The starting design was an antibody Fv set against an HTH hxlR-type domain-containing protein from Pseudomonadota, its heavy chain lying over a pair of helices and its light chain over neighbouring strands and loops.

Target sequence: MDLTTSNDRIRHVFGECRRVAPVLARVGDKWSVLVIMALIDGPCRFNALKRRIDGISQQMLTRVLKLLERDGMVTRTTYPTNPPQVEYALTELGLSLSEPVMALGSWVRGNIDRIEDARERYDGRVGAGPA

Starting design: VH: QVQLVQSGAEVKKPGSSVKVSCKASGYTFDYYFDNWVRQAPGQGLEWMGRVFPYLGFTDYAEKFKKRVTITADKSTSTAYMELSSLRSEDTAVYYCARRLMRQKYFDYWGQGTLVTVSS VL: EIVLTQSPDFQSVTPKEKVTITCSANSAEAYVYWYQQKPDQSPKLWVHGASKRASGVPSRFSGSGSGTDFTLTINSLEAEDAATYYCHHLEGTVSTFGGGTKVEIK

All structures and changes in binding described here were predicted, and none was measured. Binder residues carry H: or L: for the heavy or light chain, target residues have no prefix, and numbering is sequential along each chain.

CDR-H2 covered Ile40, Leu95 and Met102, while CDR-H3 reached from Leu90 to Pro43 and Glu87. Both chains converged on Asp41, and CDR-L1 met Arg45, Tyr79 and Gln85. Each step was made on the best design so far, the working design, and compared with it.

The first step combined H:Phe33Leu in CDR-H1 with H:Leu55Ala in CDR-H2. The phenylalanine had rested against Asp41, and the leucine against Ile40 and Met102. The pair was predicted to be severely damaging, and the complex could no longer be modelled reliably. Both mutations removed nonpolar surface, a plausible cause, but their effects could not be separated.

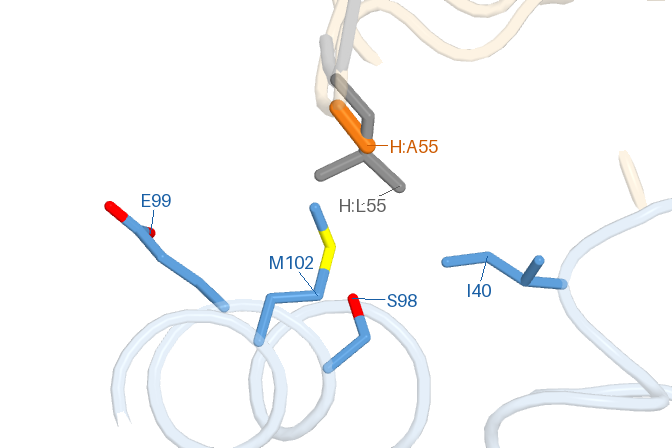
H:Leu55Ala beside Ile40, Ser98, Glu99 and Met102, with the old side chain in gray, the new in orange and target residues in blue. These views use one predicted model apiece and draw its polar contacts as dashes; only those that persist from model to model count as bonds in the text.

H:Tyr54Val replaced a CDR-H2 ring that lay on Leu95 and Glu99 and hydrogen-bonded to the latter. The prediction was again severely damaging, with no dependable placement of the antibody. Valine has neither the reach nor the hydroxyl of tyrosine, so it probably failed at both jobs.

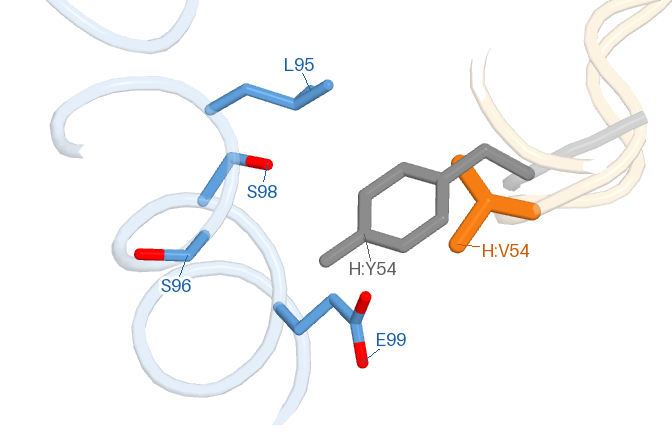
H:Tyr54Val with Leu95, Ser96, Ser98 and Glu99.

In CDR-L1, L:Tyr31Leu changed a residue touching Tyr79, Thr81 and Gln85. This was predicted to be advantageous and entered the working design. Leucine kept Tyr79 and Gln85, both it and L:Ala50 were clear of Thr81, and L:Glu29 now met Ala48. The smaller side chain may have let the loop settle more comfortably against the strands.

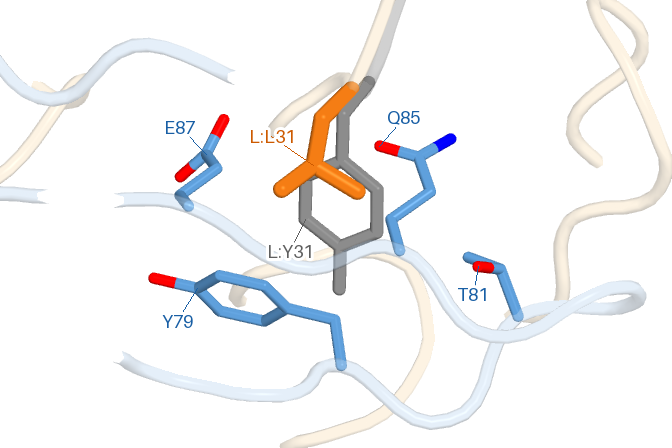
L:Tyr31Leu with Tyr79, Thr81, Gln85 and Glu87.

H:Lys104Ile altered a CDR-H3 lysine that touched Pro43 and formed a salt bridge with Glu87. It was predicted to be tolerated, with no real change, and was not kept. Isoleucine retained only Pro43, and L:Glu29 lost a salt bridge to Arg51. New contacts from H:Arg50 to the Asp41 backbone and from H:Met101 to Ile40 may have compensated.

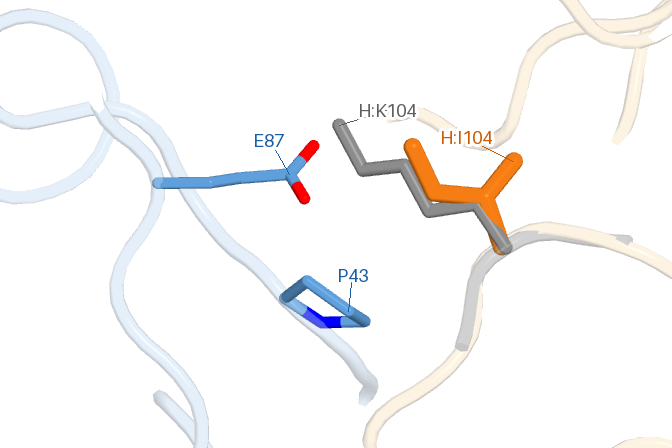
H:Lys104Ile with Pro43 and Glu87.

H:Phe52Val came next, at a CDR-H2 ring spanning Ile40 and Leu95. The computed effect was damaging. Valine made no lasting contact, and neighbouring H:Tyr54 and H:Leu55 lost packing too, although H:Tyr31 and H:Met101 gained contacts. The ring had probably helped seat the whole loop.

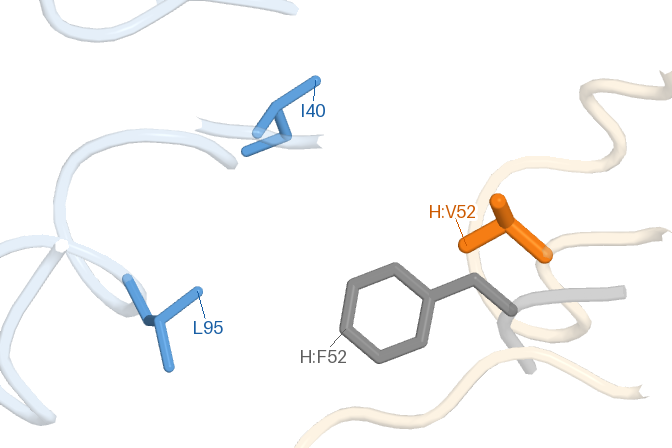
H:Phe52Val with Ile40 and Leu95.

H:Phe33Tyr was paired with L:Thr93Ser in CDR-L3, changing two residues that leaned on Asp41. Together they were predicted to be severely damaging, and no trustworthy complex emerged. An added hydroxyl might have crowded the site, or a lost methyl loosened it, but neither mutation was tested alone.

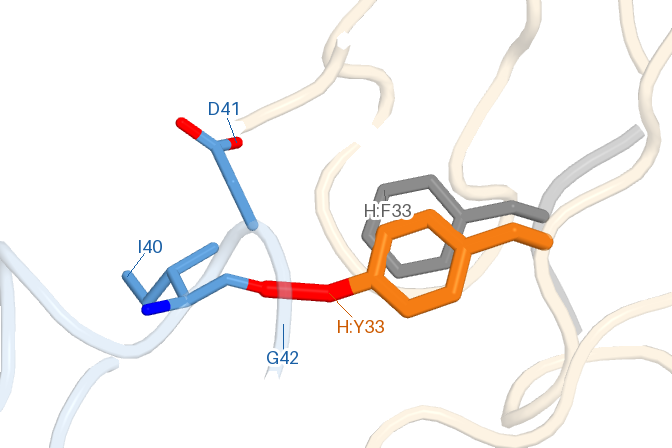
H:Phe33Tyr with Ile40, Asp41 and Gly42.

H:Phe52Leu returned to the ring between Ile40 and Leu95, and was predicted to be damaging. Leucine reached Leu95 but missed Ile40. Despite gains by H:Tyr31 and H:Tyr54, contacts to Leu90, Arg45 and Ala48 disappeared elsewhere. As with valine, a smaller aliphatic group seemed unable to bridge the two helices.

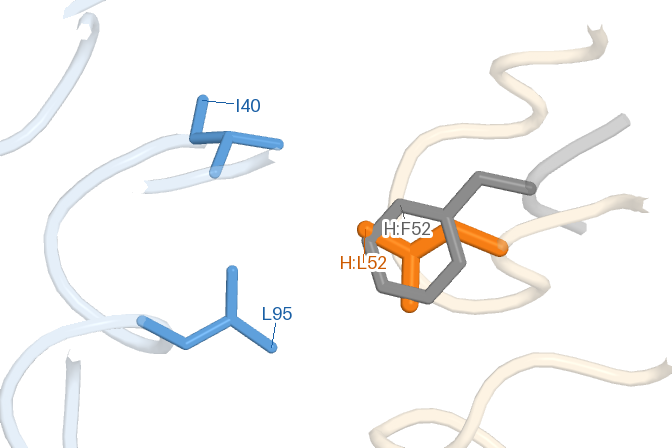
H:Phe52Leu with Ile40 and Leu95.

H:Gln103His changed a CDR-H3 residue that only grazed Pro43. The prediction was advantageous, and histidine joined the working design. It too merely brushed Pro43, while H:Phe33 eased away from Asp41 and H:Arg102 from Ala89 and Leu90. These contacts did not explain the gain.

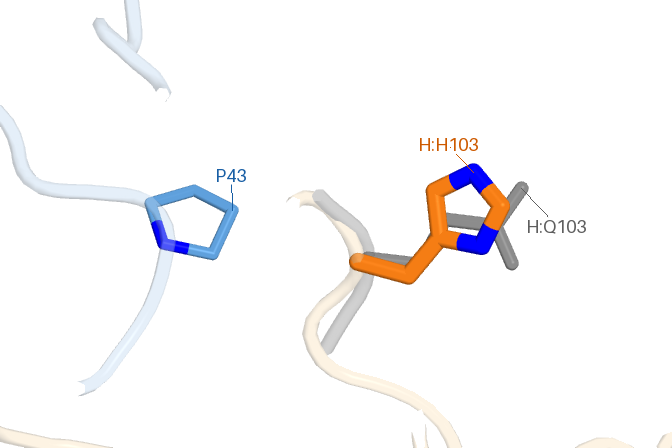
H:Gln103His with Pro43.

H:Arg50Ile replaced the CDR-H2 arginine that formed a salt bridge with Asp41. This was predicted to be damaging. Isoleucine found no stable partner and H:Phe57 left Met102, although H:Phe33 regained Asp41 and the like-charged H:Asp59 no longer sat near it. The target's carboxylate probably needed its positive partner.

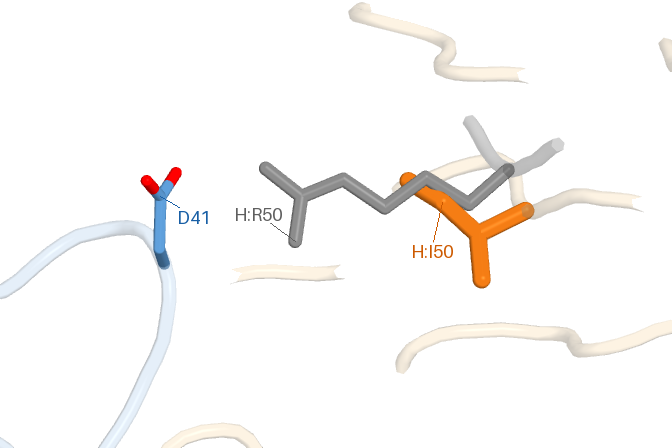
H:Arg50Ile with Asp41.

L:Ser51Gly in CDR-L2 and L:Leu90Val in CDR-L3 shortened residues lightly touching Pro80 and Asp41, respectively. In the prediction, the combination was damaging. Neither replacement held a contact, L:Ser66 lost a hydrogen bond to the Asn82 backbone, and L:Glu29 left Ala48. Either mutation might have unsettled the light-chain loops.

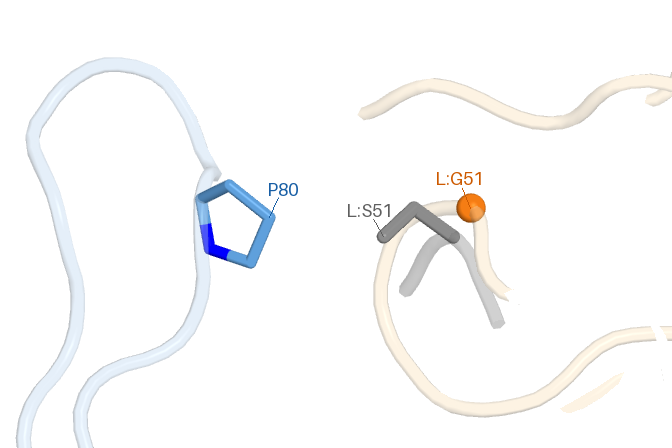
L:Ser51Gly with Pro80.

H:Lys104His revisited the lysine beside Pro43 and Glu87, with a damaging predicted result. Histidine touched both, trading the salt bridge for a hydrogen bond, while L:Glu29 lost Ala48 and Arg51. Since isoleucine had been tolerated, lost charge alone was an unlikely explanation, and the ring may have fitted less well.

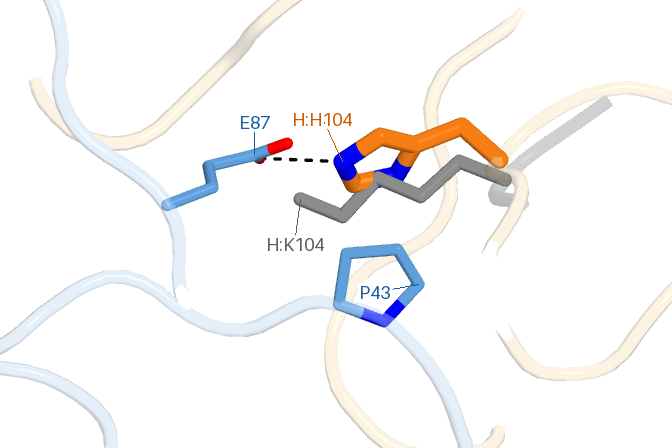
H:Lys104His with Pro43 and Glu87.

H:Arg102Leu changed a CDR-H3 residue now only skimming Pro43, Ala89, Leu90 and Glu92. It was predicted to be severely damaging. Leucine made similarly faint contacts, though none with Glu92, and the light chain lost links to Ala48, Arg51 and Asn82. Positive charge near Glu92 may have helped, but the contacts hardly accounted for so large an effect.

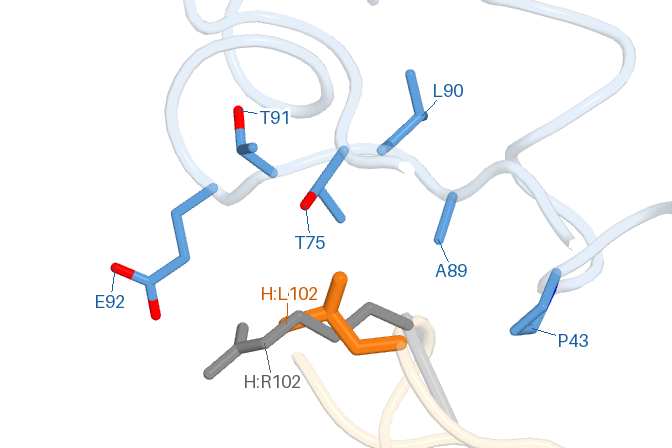
H:Arg102Leu with Pro43, Thr75, Ala89, Leu90, Thr91 and Glu92.

In CDR-H1, H:Tyr31Leu replaced a ring at the fringe of Leu95. The mutation was predicted to be damaging. Leucine brushed Glu92 and Leu95, H:Phe33 regained Asp41, and L:Ser66 lost its bond to Asn82. These small shifts offered no clear cause.

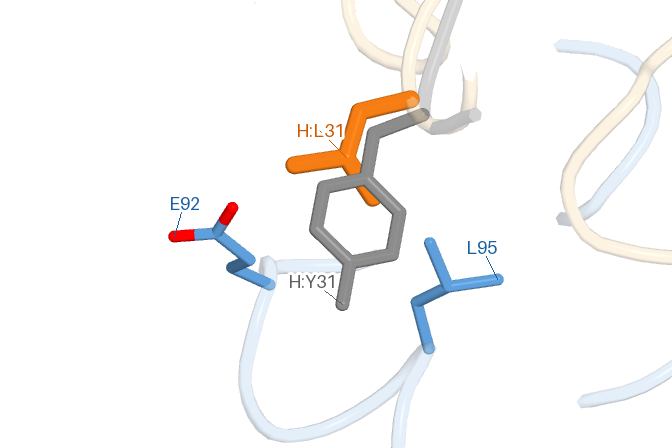
H:Tyr31Leu with Glu92 and Leu95.

L:Gly49Arg added a long side chain in CDR-L2, where glycine had lain just within reach of Tyr79 and Pro80. Its predicted effect was damaging. Arginine pressed on Tyr79, but L:Leu31 lost that residue and L:Ala30 lost a backbone hydrogen bond to Gln85. The added bulk apparently displaced CDR-L1.

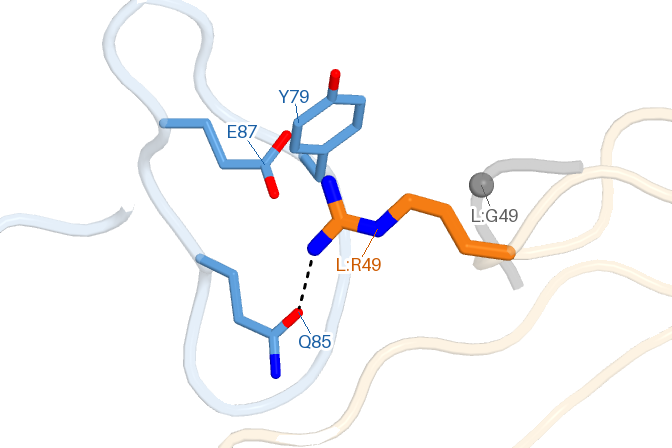
L:Gly49Arg with Tyr79, Gln85 and Glu87, the old binder laid onto the new pose.

H:Met101Phe in CDR-H3 was combined with L:Glu29Asp in CDR-L1. Methionine had touched Leu90 and Leu95, while glutamate touched Ala48 and formed salt bridges with Arg45 and Arg51. The pair was predicted to be advantageous and was kept. Phenylalanine covered Leu90, Thr91, Glu92 and Leu95, aspartate retained only the Arg51 bridge, and H:Tyr31 and H:Phe33 gained packing. Broader aromatic coverage could explain the gain, though neither mutation was isolated.

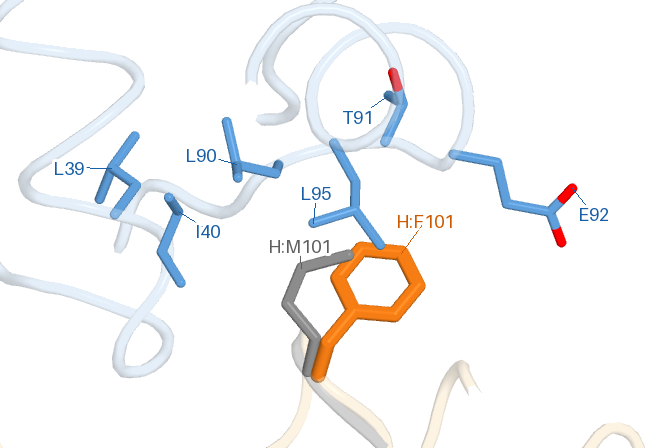
H:Met101Phe with Leu39, Ile40, Leu90, Thr91, Glu92 and Leu95.

The best design thus carried L:Tyr31Leu, H:Gln103His, H:Met101Phe and L:Glu29Asp. It was predicted to bind far better than the start, with a confidently modelled interface.

Final design: VH: QVQLVQSGAEVKKPGSSVKVSCKASGYTFDYYFDNWVRQAPGQGLEWMGRVFPYLGFTDYAEKFKKRVTITADKSTSTAYMELSSLRSEDTAVYYCARRLFRHKYFDYWGQGTLVTVSS VL: EIVLTQSPDFQSVTPKEKVTITCSANSADALVYWYQQKPDQSPKLWVHGASKRASGVPSRFSGSGSGTDFTLTINSLEAEDAATYYCHHLEGTVSTFGGGTKVEIK

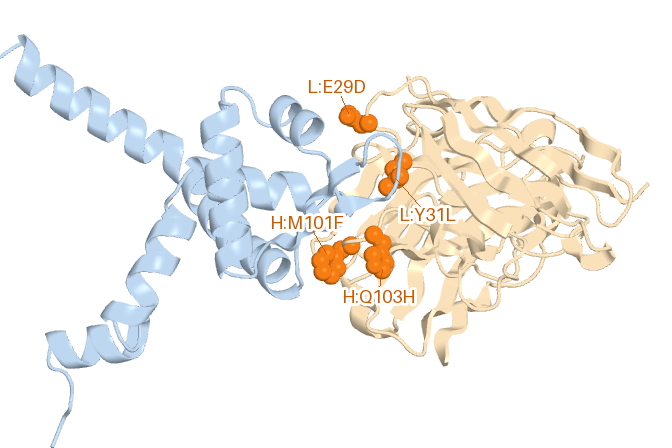
The final complex, with the target in pale blue, the binder in pale orange and side chains differing from the start as orange spheres.

Overall, the predictions favored large hydrophobic side chains over Ile40, Leu90, Leu95 and Met102, particularly H:Phe52 and H:Tyr54, whose hydroxyl could also bond to Glu99. H:Leu55, H:Phe57 and H:Phe101 completed that cover. Around it they favored H:Arg50 opposite Asp41, arginine at H:102 and histidine at H:103, while H:104 accepted lysine or isoleucine. On the light chain, the favored design placed an acid at L:29 facing Arg51 and a compact leucine at L:31 against Tyr79 and Gln85, with backbone hydrogen bonds to Arg45, Asn82 and Gln85. The predictions argued against shrinking the rings at H:31, H:52 or H:54, making either arginine aliphatic, placing histidine at H:104, crowding L:49, or changing H:Phe33 and L:Thr93 together beside Asp41.